The starting design is an 89-residue minibinder that sets two helices and a loop against its target, a HIT family protein from Stecheria intestinalis. Every complex described here is a model, and every binding outcome is a prediction drawn from such models.

Target sequence: MCVFCDIIDHKIPSKVVYEDENVLAILDISQLTYGHTIVMPKKHVRNFVEADEETIEQVMHVVHMLAGQIMKNTGAGGVNVITNCGAAAGQSVDHLHFHIIPRYGKDDGFGFRETPTKQDLDEVLAKVTAK

Starting binder sequence: GKKLSEEEEKFFEELLEFQAENIYDLLKEYAKKKGKSEEKFEKAFKEALEYVKYYFKKNNLKYYLKNKQFLSEKIPYAIMEEMAEFLNQ

Predicted complex (target, then binder):
């Protein structure tokens, strides 16, 4: 059972921002910031890492358009575009979706927690480029 | 996992109530369009909230509270998922 599939099938209500044959964008109920939107393919794929290229291209075309539109219409000074892959990254719904989170300055209530680490960059590079 | 502190439990319940308020009108209007009585909707919504509360307390709630990220996504969509059967019967 996937809640986003149920939304796509009109079994659960939503506030639709954009919709075509392949893509649905809705207001995120949480509104982490004013204008917070999620964009998803109608095809059920788990996340960005597992998705096929065509699905990613279709969704990202809409994300690109809507990010600009939302910044303009809300007066936001910027946006974060985020997709979470896996539980460790905070993925909570197993249906690929992108958050568009408009930003209005330091008091908009959304932020990233950072705890830097010390790493040997040559070792890291070797790991991330390994085949 | 450790048991929730009294403070952590209070925070979770306040967050749950806040998120429930965010989706209440959306779900109520949809239920009305589907011909559901207001009385049956209120009962189903209350039961969905209690189930979500139970589910989170049983399953790794302490981990989610420590991270706090995306609880605002997880809670309201869990409630909506619980309401889906009622809304579509």
């Amino acid at each position: 059972m996937c809640v986003f599939c149920d939304i796509i099938d009109h079994k659960i209500p939503s506030k639709v921002v954009y919709e075509d044959e392949n893509v649905l964008a809705i207001l995120d109920i949480s509104q982490l910031t004013y204008g917070h939107t999620i964009v998803m393919p109608k095809k059920h794929v788990r996340n960005f890492v597992e998705a096929d290229e065509e699905t990613i291209e279709q969704v990202m075309h809409v994300v690109h358009m809507l990010a600009g539109q939302i910044m303009k219409n809300t007066g936001a000074g910027g946006v974060n575009v985020i997709t979470n892959c896996g539980a460790a990254a905070g993925q909570s719904v197993d249906h690929l979706h992108f958050h568009i989170i408009p930003r209005y300055g330091k008091d908009d209530g959304f932020g990233f927690r950072e705890t830097p680490t010390k790493q040997d960059l040559d070792e890291v590079l070797a790991k991330v480029t390994a085949k | 996992g450790k048991k929730l502190s009294e403070e952590e439990e209070k925070f979770f319940e306040e967050l749950l109530e806040f998120q429930a308020e965010n989706i209440y009108d959306l779900l109520k209007e949809y239920a009305k369009k589907k011909g559901k009585s207001e009385e049956k909707f209120e009962k189903a919504f209350k039961e969905a909230l209690e189930y979500v509360k139970y589910y989170f307390k049983k399953n790794n709630l302490k981990y989610y509270l420590k991270n706090k990220q995306f609880l605002s996504e997880k809670i309201p969509y869990a409630i909506m998922e619980e309401m889906a059967e009622f809304l579509n019967q």

On the binder's first helix, I23 rests against target I29, while L26, L27 and Y30 gather around target P13. Binder F70 reaches from a loop toward target N84 and G90. The fourth helix sets E73 among the target's polar D28, S92, H97 and H99, and Y77 against its nonpolar V3, F4, I7 and I29.

Substitutions always refer to the binder. Each round modifies, and is compared with, the best design so far, called the reference.

Q: Y30 touches target P13 and hydrogen-bonds to the backbone of target H10. E73 hydrogen-bonds to target S92, H97 and H99, close to the like charge of D28. What does Y30L+E73S do?

A: Predicted affinity decreases sharply, and the starting design remains the reference. The model cannot place this binder reliably, so its contacts are unknown. Both side chains become shorter and may no longer reach their partners.

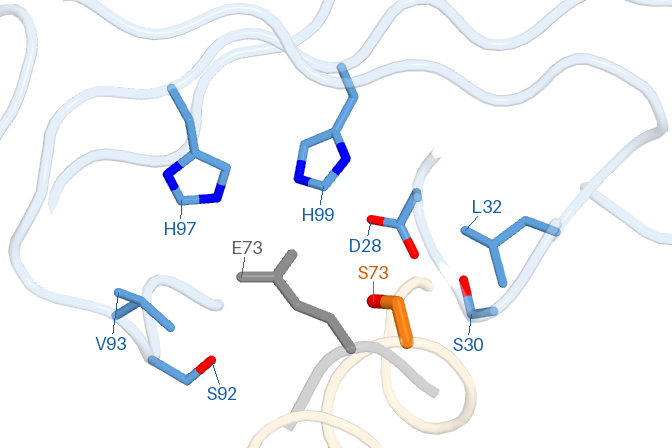
E73S near target D28, S92, H97 and H99, with the old side chain in gray, the new one in orange and target residues in blue. Each close-up shows one of several predicted models, with close polar atoms joined by dashes; a bond that most other predictions lack is treated as absent in the text.

Q: I23 lies against target I29, and M80 against target I12. How does I23F+M80Q fare?

A: It underperforms in silico and is set aside. Again there is no dependable binding arrangement to inspect. Phenylalanine may crowd position 23, or glutamine's polar amide may suit a greasy surface less well than methionine.

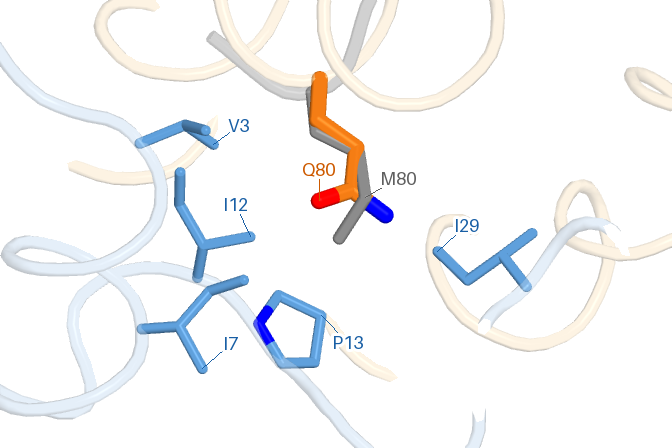
M80Q with target I12, P13 and I29.

Q: L26 contacts target P13, and Y77 covers target V3, F4, I7 and I29. What follows from L26H+Y77H?

A: A large decrease in predicted affinity leaves the reference unchanged. The binder's placement is too uncertain to show contacts. Putting polar imidazole rings on largely nonpolar patches is a plausible cost, though either substitution could be responsible.

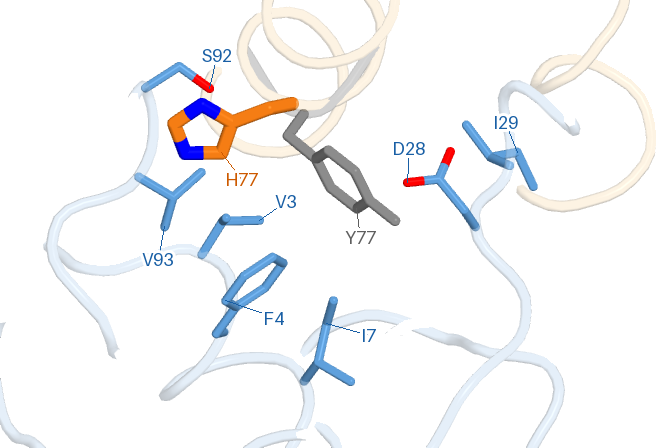
Y77H with target V3, F4, I7 and I29.

Q: The backbone of S72 hydrogen-bonds to target S30, and Y77 lies on the nonpolar patch around target F4. What happens with S72G+Y77M?

A: Predicted affinity is about the same, so the reference stays. G72 only grazes target S30, and M77 keeps just target F4. Elsewhere, E73 loses its bonds to target S92 and H97, while L26 gains target I29 and K74 bonds to the backbone of target G90. Such gains may offset the losses, and flexible, nonpolar methionine appears tolerable in this pairing.

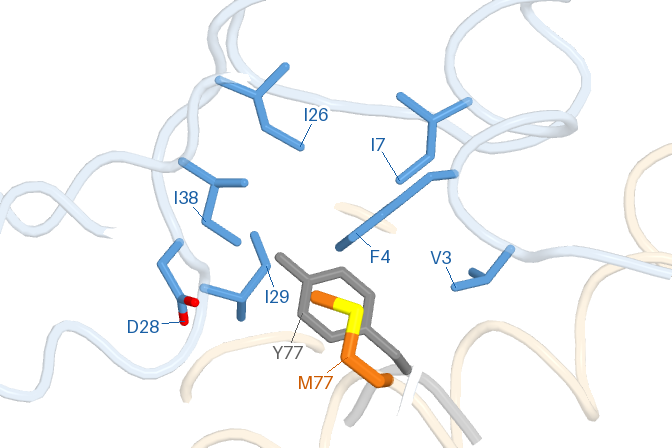
Y77M with target V3, F4, I7 and I29.

Q: In the fourth helix, P76 touches target I29 and E81 touches target V3. What is the effect of P76A+E81P?

A: Predicted affinity increases greatly, and this design becomes the reference. A76 only brushes target I29, P81 still meets target V3, and F70 gains target H99 and I101. Removing a charge beside valine may help, and relocating a proline may reshape the helix so the preceding loop seats better. Neither substitution can be credited alone.

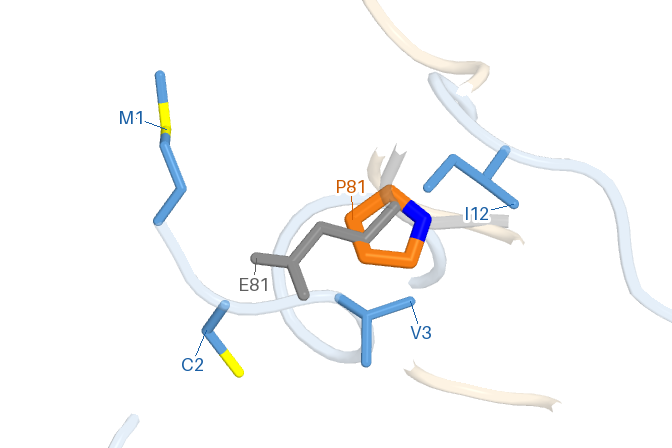
E81P with target M1, C2, V3 and I12.

Q: Y30 still contacts target P13 and bonds to the backbone of H10. E73 bonds to target S92 and presses against acidic D28. What does Y30F+E73H bring?

A: The pair outperforms the reference in silico and replaces it. F30 gives up the hydrogen bond but lies against target K11 and P13. H73 hydrogen-bonds to target D28 and touches H99, while F70 adds target I82. Trading a repulsion between acids for a hydrogen bond is a likely benefit, although F30 may contribute too.

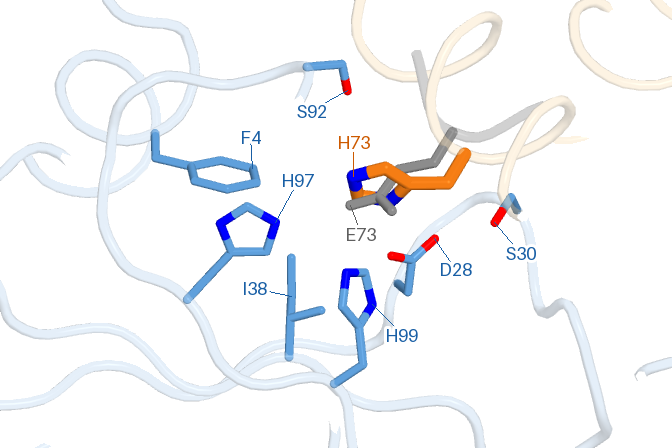
E73H with target D28, S92, H97 and H99.

Q: In the binder's loop, Q69 bonds to the backbone of target G111 and touches F112. F70 nestles among target L32, I82, H99, I101 and F110. How does Q69P+F70I compare?

A: It underperforms by a wide margin in silico and is dropped. P69 touches target F110 but makes no hydrogen bond, and I70 contacts only target G90. Vacating the mostly hydrophobic pocket is probably costly, and proline may also constrain the loop.

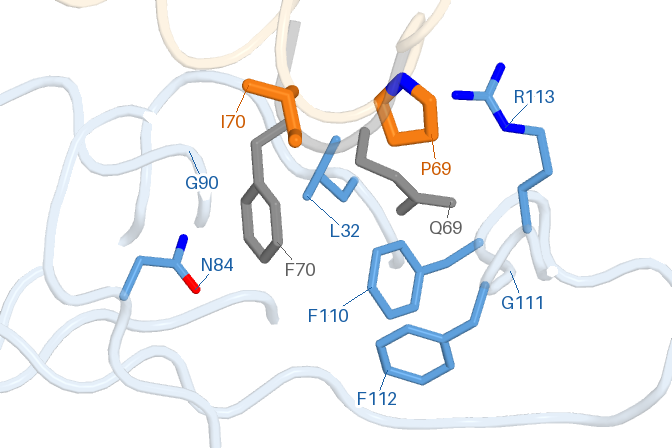
Q69P+F70I with target L32, G90, F110, G111 and F112.

Q: E21 has no lasting contact with the target, whereas I23 leans on target I29. What comes of E21D+I23A?

A: Predicted affinity increases, and both substitutions enter the reference. D21 remains out of contact and A23 scarcely reaches target I29. However, N22 now hydrogen-bonds to that residue's backbone, and L26 also settles against it. A smaller side chain at 23 may let the helix approach more closely, which fits the earlier result with phenylalanine, though D21's share is unknown.

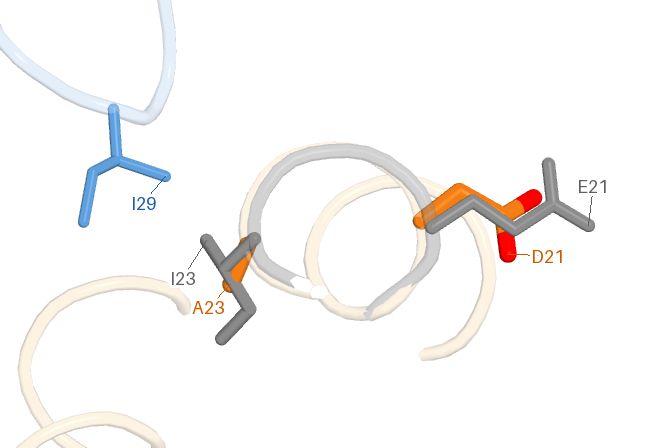
E21D+I23A with target I29.

Q: L26 spans target P13, S14, K15 and I29, and F30 touches target K11 and P13. What does L26V+F30D change?

A: Predicted affinity holds roughly level, and the reference is kept. V26 retains all but target S14, D30 keeps target P13, and L87 also comes against that proline. The result suggests that position 26 can accept a smaller nonpolar residue and that an aromatic ring at 30 is not essential.

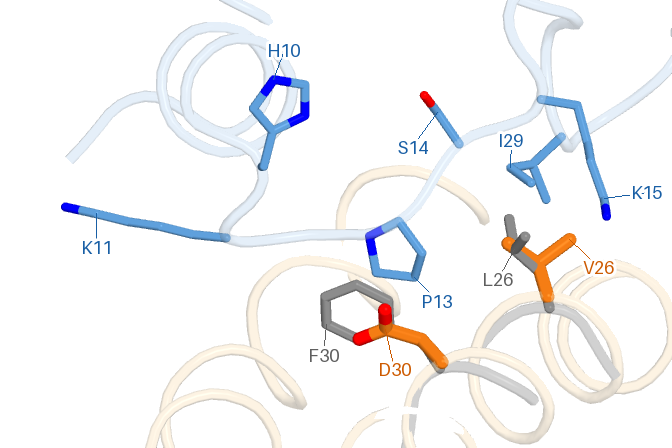
L26V+F30D with target K11, P13, S14, K15 and I29.

Q: F30 lies beside target K11 and P13, while F70 occupies the pocket lined by target L32, I82, H99, I101 and F110. What is the result of F30L+F70L?

A: Predicted affinity decreases steeply, so neither is adopted. L30 touches target I12 and P13, and L70 keeps only target L32 and H99. Since position 30 has tolerated aspartate, the pocket is the likelier source of the loss: leucine is hydrophobic but lacks phenylalanine's broad, flat ring. Leucine at 30 also appeared in the first round, however, and cannot be cleared.

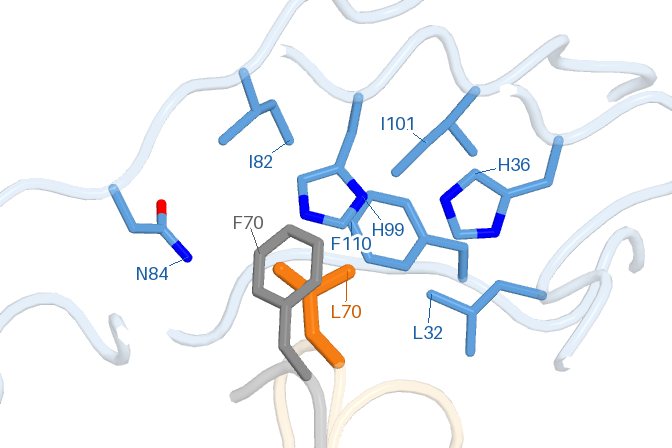
F70L with target L32, I82, H99, I101 and F110.

Q: In the current reference, Q69 just skims target A89, and F70 sits in its pocket. How does Q69I+F70E perform?

A: In silico it greatly underperforms the reference, which stands. I69 meets target F110 and F112, E70 hydrogen-bonds to target N84, and the backbone of K66 bonds to target R113. These additions apparently cannot make up for the lost pocket contacts, and a carboxylate is poorly suited to replacing a buried ring.

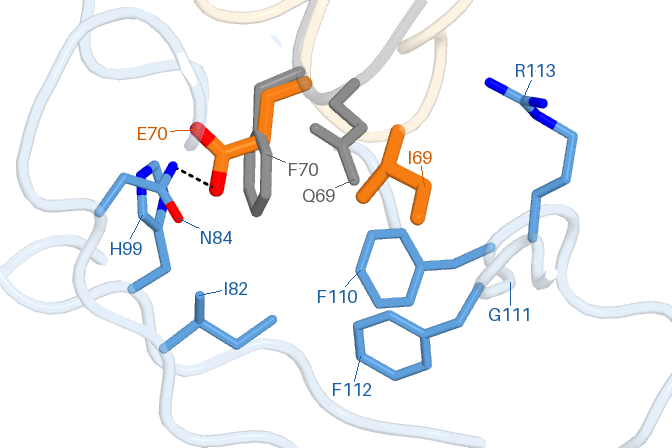
Q69I+F70E with target I82, N84, H99, F110 and F112.

Q: L27 rests on target P13, and L87 lightly contacts target K11 and P13. What happens with L27M+L87G?

A: Predicted affinity decreases, and the pair is discarded. M27 keeps target P13, but G87 has no stable contact. L26 also loses target K15 and I29, and K74 loses its bond to target G90. Glycine may loosen the fourth helix, or methionine may shift the first.

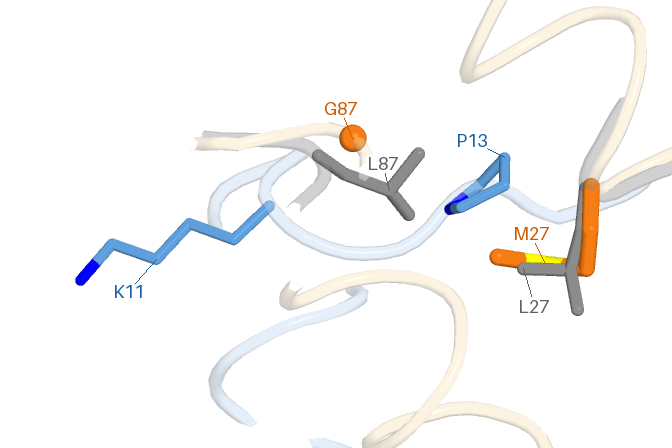
L27M+L87G with target K11 and P13.

Q: K74 touches target G90 and S92 and bonds to the G90 backbone. Y77 now contacts target V3, F4, I29 and I38 and bonds to the I29 backbone. What does K74T+Y77L do?

A: The reference stays, because predicted affinity decreases markedly. T74 hydrogen-bonds to target S92 instead, and L77 touches only target F4 and V93. Both original backbone bonds are gone. Methionine was tolerated at 77 in an earlier design, so the cost may lie in leucine's shorter, branched shape, the missing lysine, or both.

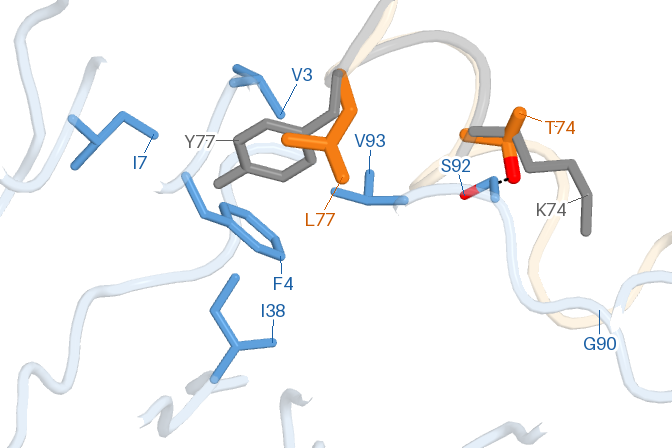
K74T+Y77L with target V3, F4, G90, S92 and V93.

Q: Q19 lies against target S30, and P81 against target V3. How does Q19Y+P81A turn out?

A: It underperforms heavily in silico and is not kept. Y19 and A81 retain the same partners, and Y77 even gains target I7, so the contacts do not explain the loss. Proline's effect on helix shape may matter, consistent with the gain when it was introduced, but the bulky tyrosine could also be responsible.

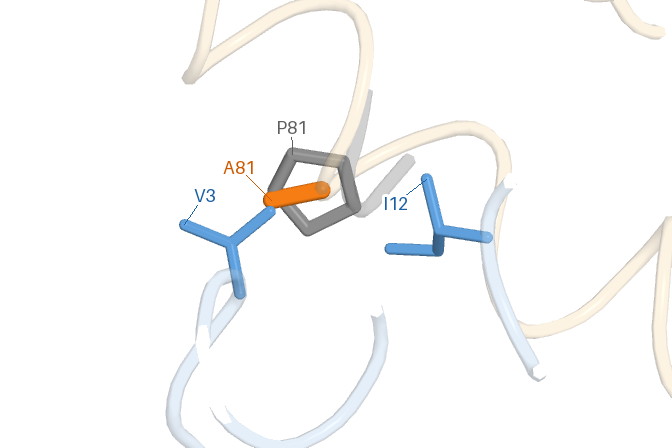
P81A with target V3 and I12.

Q: N22 hydrogen-bonds to the backbone of target I29, and M80 fits among target I12, P13 and I29. What follows from N22H+M80F?

A: Predicted affinity decreases by a large amount, and the reference is retained. H22 preserves the hydrogen bond, but F80 loses target P13 and L26 loses target I29. Rigid rings may fit this shared surface poorly. Together with the glutamine result, this hints that position 80 prefers a side chain both flexible and nonpolar.

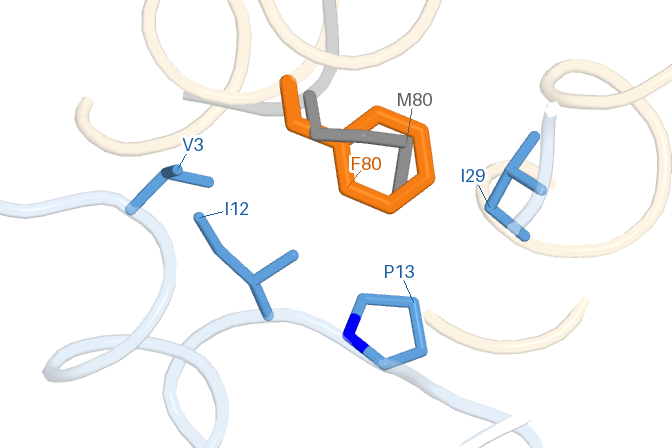
M80F with target I12, P13 and I29.

Q: F30 contacts target K11 and P13. Y77 covers target V3, F4, I29 and I38 and bonds to the I29 backbone. What is the effect of F30P+Y77R?

A: This pair underperforms severely in silico and is left behind. P30 keeps only target P13, while R77 touches target F4 and V93 and forms a salt bridge with D28. K74 loses its bond to target G90. The salt bridge may not repay the cost of placing a charge on a nonpolar patch, and proline may distort the first helix.

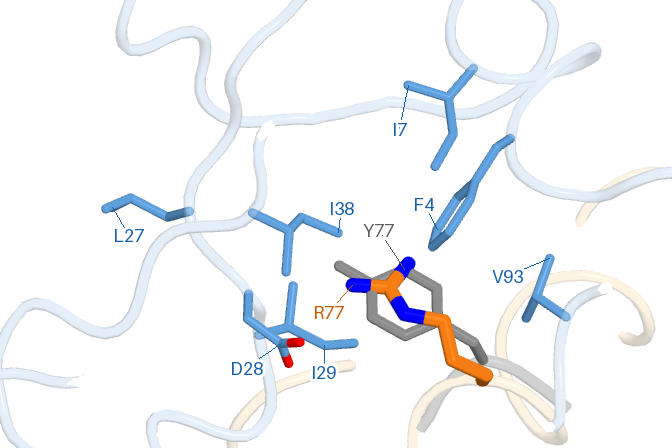
Y77R with target F4, D28, I29, I38 and V93.

The best design overall is the reference established in round eight, carrying E21D+I23A+Y30F+E73H+P76A+E81P. It far outperforms the starting design in silico, and its interface is modelled with confidence.

Final binder sequence: GKKLSEEEEKFFEELLEFQADNAYDLLKEFAKKKGKSEEKFEKAFKEALEYVKYYFKKNNLKYYLKNKQFLSHKIAYAIMPEMAEFLNQ

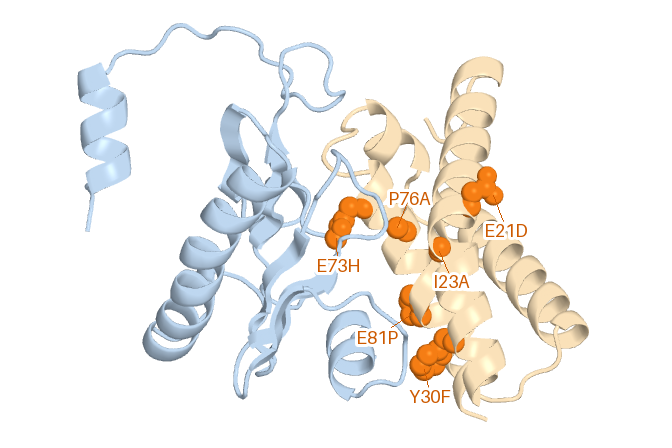
The whole final complex, with the target in pale blue, the binder in pale orange and side chains that differ from the start as orange spheres.

Because substitutions came in pairs, preferences at single positions remain inferences. The predictions most consistently favor phenylalanine at binder position 70, filling the pocket of target L32, I82, H99, I101 and F110. They also favor Y77 on the nonpolar patch around target F4, a hydrogen-bonding H73 beside target D28, and K74 reaching the target G90 backbone.

Around target I12, P13 and I29, the predictions favor nonpolar L26, L27 and M80, with a small residue at 23 and N22 bonding to the target backbone. Position 30 is more permissive, and A76 with P81 is the preferred combination in the fourth helix. They argue against aliphatic or acidic residues at 70, an acid at 73, histidine, leucine or arginine at 77, extra bulk at 23, and polar or aromatic replacements at 80.